The starting design was a 63-residue helical minibinder directed at an HTH iclR-type domain-containing protein from Rathayibacter, and it sat with its second and third helices against a largely helical face of that target. All structures and effects on binding described here came from structure prediction, and none was measured in a laboratory.

Target sequence: MRVPKFAAPSQDRDWDDDAEAARQAFAVPARLAVLLMLRDAGEPILRTQIMESTGLNADTVHRTLTFLEGLGIVEANLPRAMWPGRSVMWRVNHDRYQAVLDAFMRRIT

Starting design: MTEEERRERRLRRTLRELGRPELADRLLRHLRELFPGPAGLTYPIAFVDGVYYQRLMRARAAQ

Backbone model:
Amino acid sequence: MRVPKFAAPSQDRDWDDDAEAARQAFAVPARLAVLLMLRDAGEPILRTQIMESTGLNADTVHRTLTFLEGLGIVEANLPRAMWPGRSVMWRVNHDRYQAVLDAFMRRIT
Amino acid sequence: MTEEERRERRLRRTLRELGRPELADRLLRHLRELFPGPAGLTYPIAFVDGVYYQRLMRARAAQ
């Protein structure tokens, strides 16, 4: 076995799902803006508050939250089945965010 | 000077204060590889600068 146990850097980067999640989350300005605002919020907040703070329209905020939720980085306070007719609050999953951030920083250093 | 260039200068300053001035070119190379689109690097650079700035503040507070 001539290849070190920790493999070539490109293989490590290709197989690090958390680093890829970070790359996707940071690739679009709207994603980063929403993520950072939610990170800095001291409490779960409404989509309308996100719209007001970022200046982004409803469709953009919805798509951004859904995308970040798919990565596990943000969470709604209600299951999707309960969203119709209710006020949904959003927050960062701080443990997941930190794991994703740490993986990203390892990849770019 | 562009906003991206301004953010790059800030990142380099943060890294110098951390004692890691040599890291900037490698970080910027990797950021260019990861974000090749036309939006450029302003947001990725600003985010990375913020991460290192928080590390700098934590290191100073631990003194």

On the binder's second helix, Arg26, Leu27, His30 and Leu31 gathered around the target's last residues, Ile108 and Thr109. Phe35, in the following loop, lay against target Arg23, Phe26, Ala27 and Phe104. From the third helix, Tyr43, Phe47, Val48, Val51 and Tyr52 covered a nonpolar surface formed by target Phe26, Pro29, Leu32, Leu36, Leu101, Met105 and Ile108. Each variant was made from the best design so far and compared with it.

Changing binder arginine 26 to alanine and phenylalanine 35 to serine seemed to diminish predicted affinity greatly. Arg26 had hydrogen-bonded to the backbone of target Thr109, and Phe35 had covered the patch around target Phe26 and Phe104. The variant could not be placed reliably on the target. Both changes removed most of a contacting side chain, so either could have been responsible.

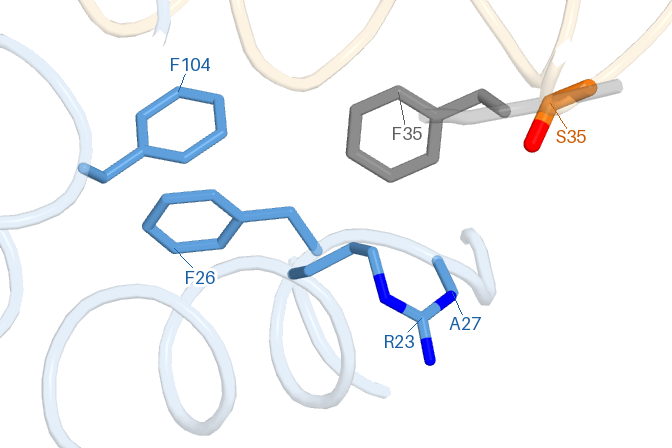
Phenylalanine 35 to serine, laid onto the earlier design's pose, with the old side chain in gray, the new one in orange and target Arg23, Phe26, Ala27 and Phe104 in blue. Here and below, any dashes link polar atoms that lie close in one sampled model; the description keeps to bonds found in a majority of the models.

With binder phenylalanine 35 changed to isoleucine, the predicted affinity fell sharply, and no dependable binding arrangement emerged. Isoleucine is nonpolar but smaller, and it branches close to the backbone, which suggested that hydrophobic character alone was not enough here in the starting design.

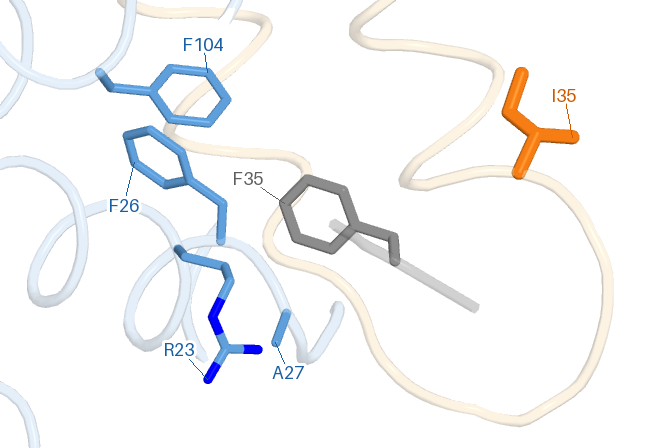
Phenylalanine 35 to isoleucine, laid onto the earlier design's pose, with target Arg23, Phe26, Ala27 and Phe104.

The variant changing binder phenylalanine 35 to glutamate behaved in the model as a severely compromised binder, with an uncertain position on the target. Although glutamate could in principle pair with target Arg23, it probably brought a charge into a mostly nonpolar patch while giving up the ring's packing.

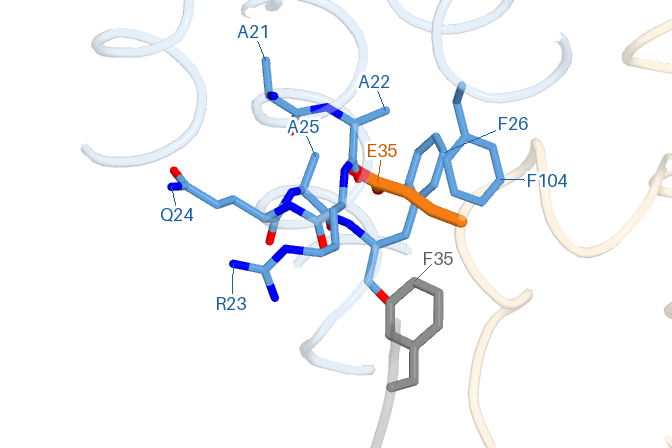
Phenylalanine 35 to glutamate, superimposed on the earlier design's pose, with target Ala21 through Phe26 and Phe104.

All told, changing binder phenylalanine 47 to tryptophan gave a variant predicted to bind more weakly. Phe47 had nestled among target Phe26, Leu32, Leu36 and Leu101. The larger indole ring may have fitted this hydrophobic pocket poorly, but the modelled complex was too uncertain to establish a clash.

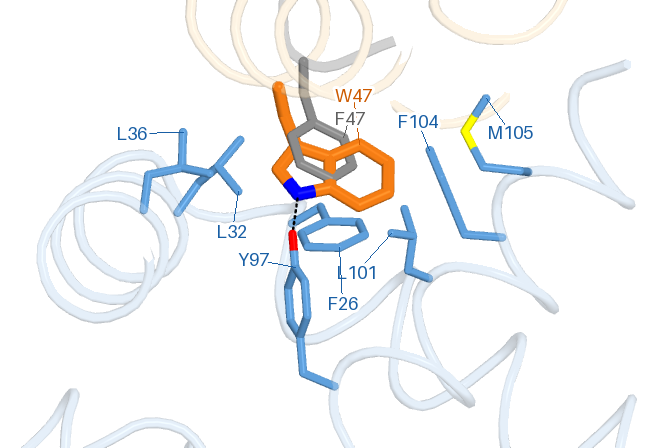
Phenylalanine 47 to tryptophan among target Phe26, Leu32, Leu36, Tyr97, Leu101, Phe104 and Met105.

By the model's reckoning, changing binder phenylalanine 35 to leucine made a far weaker binder than the best design so far. No trustworthy contacts could be assigned to the leucine. It is often a mild replacement, but this design appeared to depend on the flat ring lying against target Phe26 and Phe104.

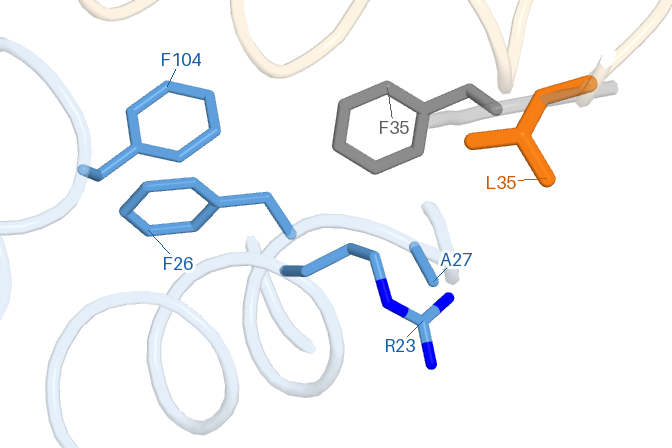
Phenylalanine 35 to leucine, laid onto the earlier design's pose, with target Arg23, Phe26, Ala27 and Phe104.

For the change of binder glutamate 33 to tryptophan, computed binding was lower. Glu33, on the second helix, had made no lasting contact with the target, and the variant had no well-defined placement. The contacts did not explain this loss.

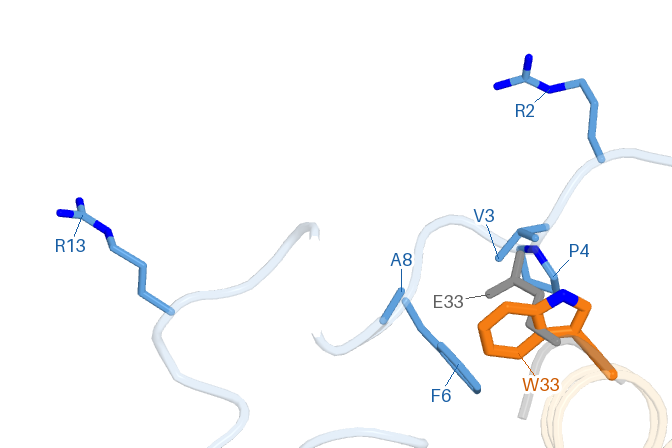
Glutamate 33 to tryptophan with target Arg2, Val3, Pro4, Phe6, Ala8 and Arg13.

Changing binder phenylalanine 35 to isoleucine and phenylalanine 47 to valine appeared to reduce predicted affinity drastically. Both rings that had met target Phe26 were gone, and the binder found no reliable seat. Isoleucine at position 35 had already caused a large loss alone, so the cost of the valine could not be judged.

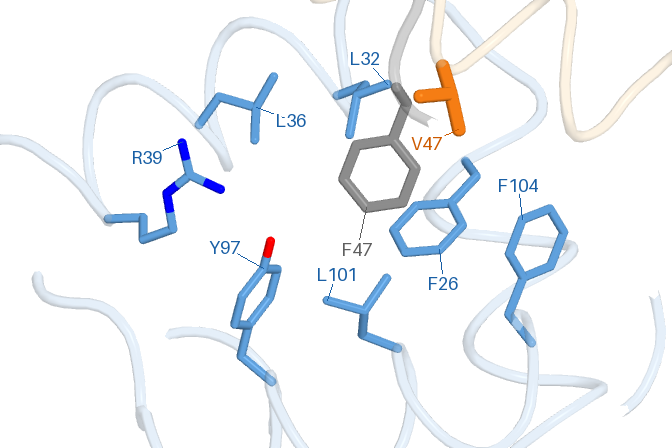
Phenylalanine 47 to valine with target Phe26, Leu32, Leu36, Arg39, Tyr97, Leu101 and Phe104.

With binder leucine 31 changed to tyrosine and phenylalanine 47 to isoleucine, modelled affinity dropped steeply. Leu31 had rested on target Ile108, while Phe47 had occupied the leucine-lined pocket. Tyrosine may have crowded the first site and isoleucine underfilled the second, but the predicted complex was unreliable and neither change was tried alone.

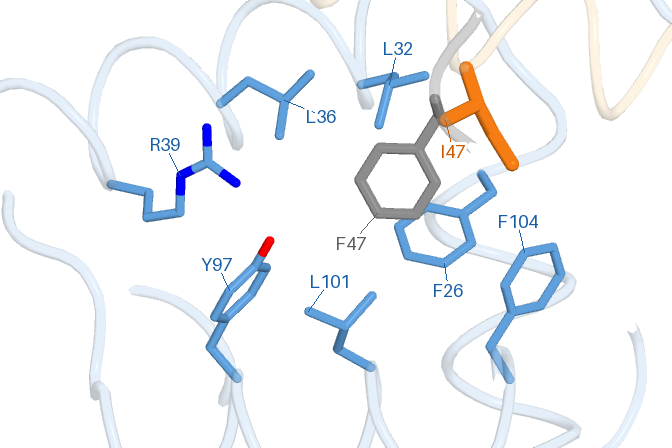
Phenylalanine 47 to isoleucine with target Phe26, Leu32, Leu36, Arg39, Tyr97, Leu101 and Phe104.

The variant changing binder tyrosine 52 to lysine and arginine 55 to proline behaved as a much poorer binder in the prediction. Tyr52 had lain against target Met105, which Arg55 only grazed, and the new residues could not be located with confidence. Losing the aromatic contact, or distorting the third helix with a proline, which lacks a backbone hydrogen-bond donor, could each have contributed.

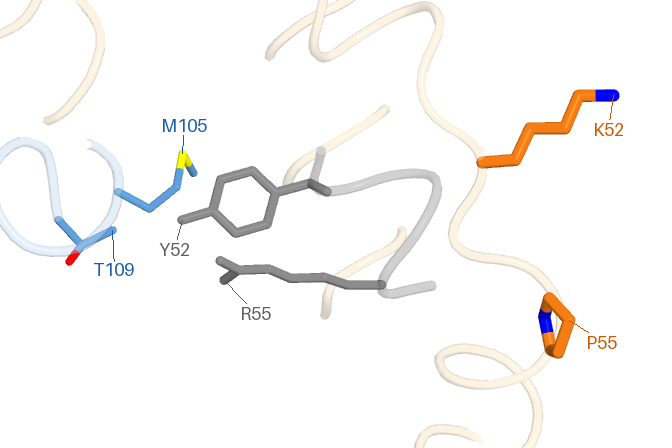
Tyrosine 52 to lysine and arginine 55 to proline, superimposed on the earlier design's pose, with target Met105 and Thr109.

Overall, the variant changing binder phenylalanine 35 to tryptophan was expected to bind more weakly. Its placement was uncertain, but the loss was smaller than with isoleucine, leucine or glutamate. The larger ring may have preserved some packing against target Phe26 and Phe104 while matching their shape less well.

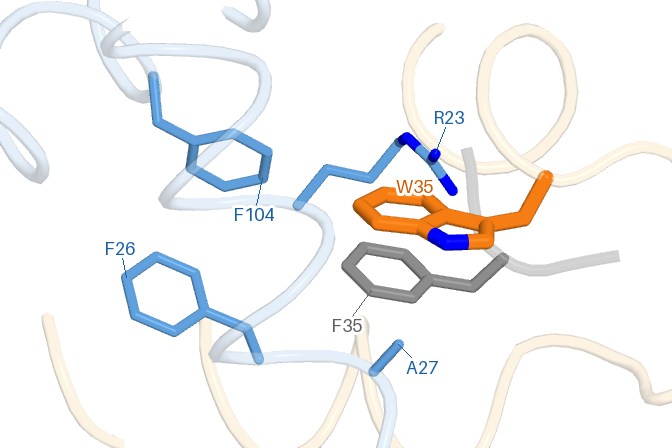
Phenylalanine 35 to tryptophan with target Arg23, Phe26, Ala27 and Phe104.

According to the model, changing binder arginine 26 to lysine gave about as good a binder as the starting design, which remained the best so far. Like arginine, lysine lay against target Thr109 and hydrogen-bonded to its backbone. Either long, positively charged donor apparently suited this end of the target chain.

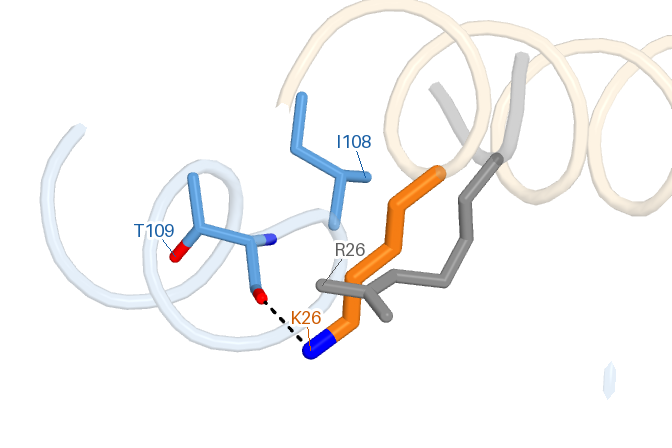
Arginine 26 to lysine with target Ile108 and Thr109.

For the change of binder leucine 27 to valine, predicted binding was higher. Leucine had touched target Ile108 and Thr109, whereas valine met only Ile108. Meanwhile, binder Leu23 came to rest on Thr109, and binder Tyr52 formed a hydrogen bond to it. The shorter side chain may have let the end of the target settle closer to these neighbours. This variant became the best design so far.

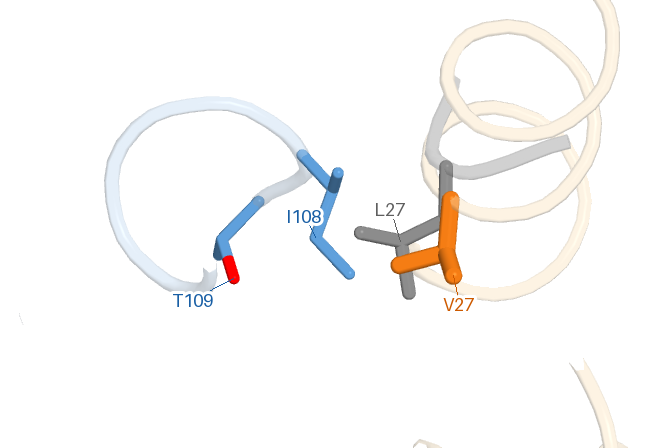
Leucine 27 to valine with target Ile108 and Thr109.

Changing binder glycine 40 to alanine and tyrosine 43 to alanine seemed to enhance computed affinity greatly. Position 40 had no persistent target contact before or after, and Ala43 kept the contact that tyrosine had made with target Pro29. The hydrogen bond from binder Tyr52 to target Thr109 disappeared, so the contacts did not account for the gain. Alanine favours a helix more than glycine does, and a smaller residue at 43 may have eased the fit against Pro29, but the two effects were not separated. Both changes were carried forward.

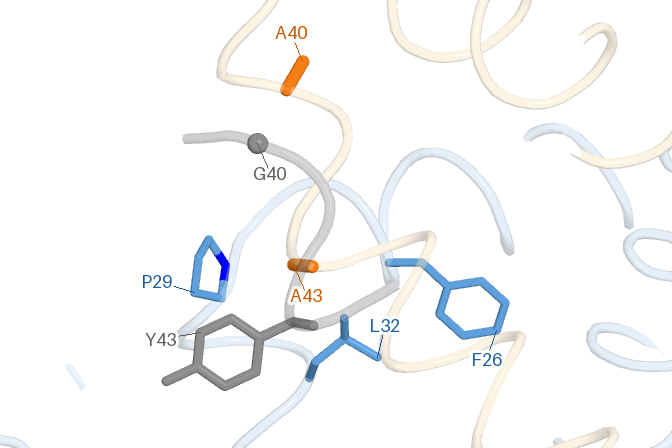
Tyrosine 43 to alanine and glycine 40 to alanine with target Phe26, Pro29 and Leu32.

With binder histidine 30 changed to asparagine, the predicted affinity held roughly steady. Histidine had hydrogen-bonded to the backbones of target Arg107 and Ile108, while asparagine kept only the bond and packing at Ile108. New contacts of binder Leu34 with target Trp15 and binder Val48 with target Phe104 may have offset the difference. His30 was retained.

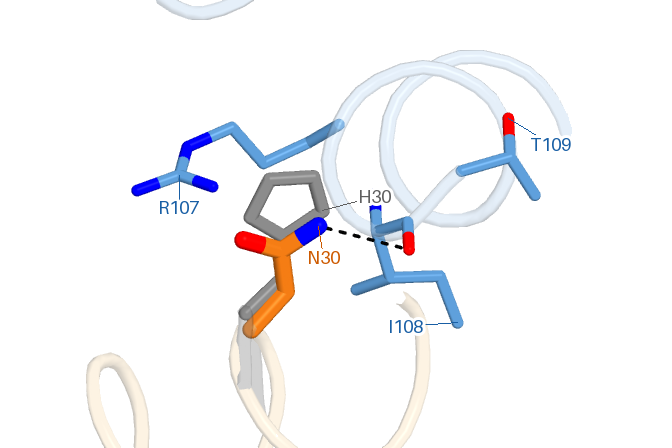
Histidine 30 to asparagine with target Arg107, Ile108 and Thr109.

The variant changing binder proline 44 to asparagine behaved as an improved binder in the model. Proline had only brushed target Phe26, whereas asparagine hydrogen-bonded to that residue's backbone, and binder Val48 gained a contact with target Phe104. The amide probably supplied a polar anchor beside the hydrophobic pocket, and removing proline may also have relaxed the third helix. Asn44 was carried forward.

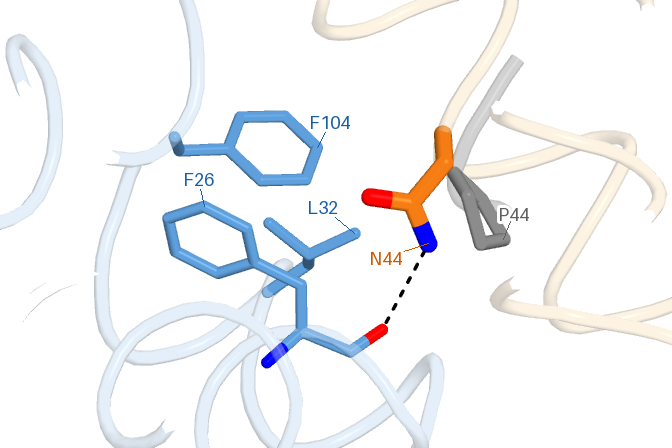
Proline 44 to asparagine with target Phe26, Leu32 and Phe104.

On balance, the variant changing binder leucine 34 to tyrosine was predicted to bind much as before. Leucine had touched only target Arg23, while tyrosine also reached target Phe104, Arg107 and Ile108. However, binder Leu31 lost its contact with Ile108, and binder Val48 lost its contact with Phe104. The ring apparently took over surface that its neighbours had already covered, and Leu34 was kept.

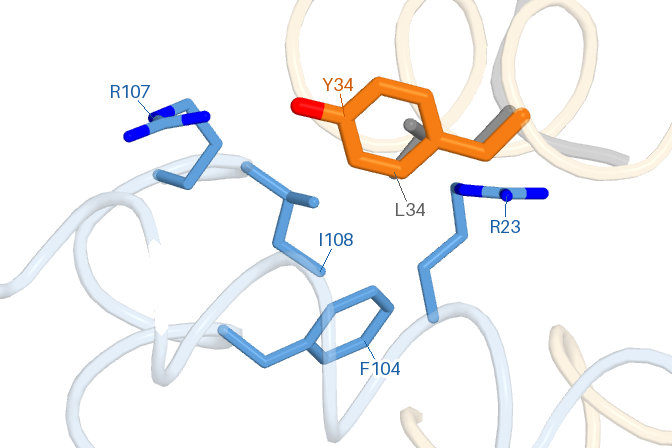
Leucine 34 to tyrosine with target Arg23, Phe104, Arg107 and Ile108.

By the model's estimate, changing binder leucine 34 to alanine and asparagine 44 to glycine made a far weaker binder than the best design so far. Ala34 still touched target Arg23 and added a hydrogen bond to it through its own backbone, but Gly44 lost the bond to target Phe26. That loss, with glycine's flexibility in a helix, was a plausible cause, although a cost from the smaller residue at 34 could not be excluded.

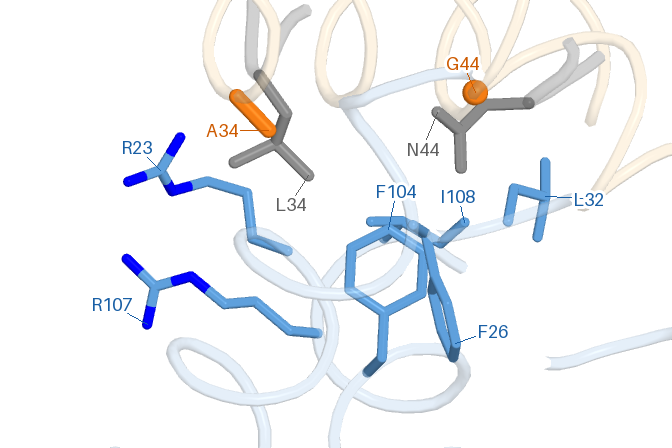
Leucine 34 to alanine and asparagine 44 to glycine with target Arg23, Phe26, Leu32, Phe104, Arg107 and Ile108.

For the change of binder phenylalanine 35 to isoleucine, now made alongside Val27, Ala40, Ala43 and Asn44, computed binding was about steady. Isoleucine met target Phe26 and Ala27 but no longer reached Arg23 or Phe104. Binder Ala40 gained a contact with target Pro29, while binder Arg26 and Val48 lost their packing against target Thr109 and Phe104, respectively. The same change had been very costly in the starting design, which suggested that support elsewhere had made the ring less critical. Phe35 was retained.

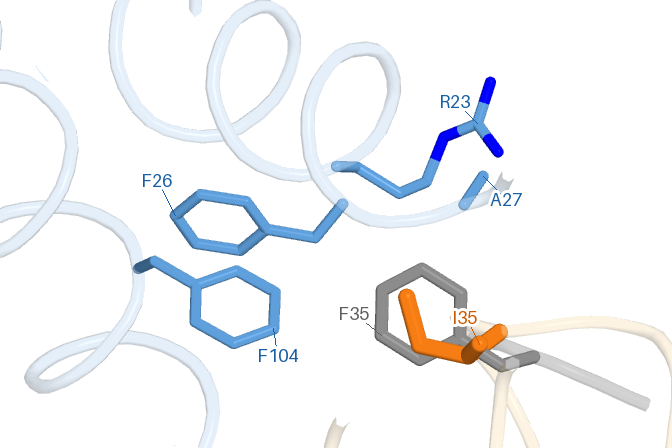
Phenylalanine 35 to isoleucine with target Arg23, Phe26, Ala27 and Phe104.

The best design overall combined leucine 27 to valine, glycine 40 to alanine, tyrosine 43 to alanine and proline 44 to asparagine. It was predicted to bind far better than the starting design, and its interface was modelled with confidence.

Final design: MTEEERRERRLRRTLRELGRPELADRVLRHLRELFPGPAALTANIAFVDGVYYQRLMRARAAQ

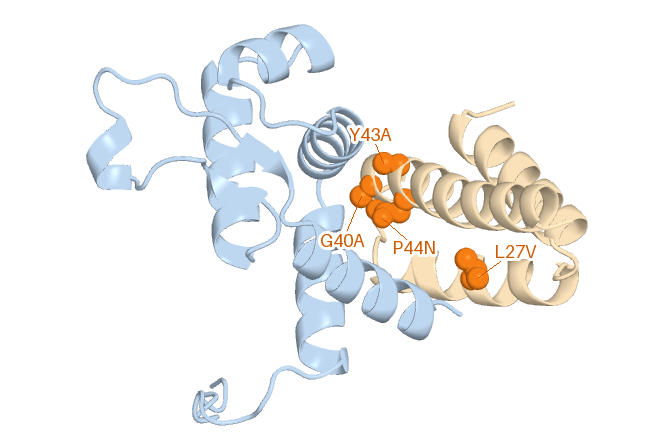
The whole final complex, with the target in pale blue, the binder in pale orange and the side chains that differ from the start as orange spheres.

Taken together, the predictions favoured a binder that covered the target's nonpolar face and made hydrogen bonds to the backbone at its edges. Phenylalanine was preferred at binder position 47, among target Phe26, Leu32, Leu36 and Leu101, and at position 35, against target Phe26 and Phe104, although the best design tolerated isoleucine at 35. Binder Val27, Leu31, Val48, Val51 and Tyr52 completed the packing around target Met105 and Ile108, with valine preferred to leucine at 27. The polar anchors were asparagine at 44 for the backbone of target Phe26, arginine or lysine at 26 for that of Thr109, and histidine or asparagine at 30 for that of Ile108. Alanines at 40 and 43 were favoured as a pair. The predictions disfavoured tryptophan at 33, 35 or 47, glutamate at 35, and aliphatic replacements at 35 in the starting design. Variants that put proline or glycine into the third helix also fared poorly, though each carried a second change.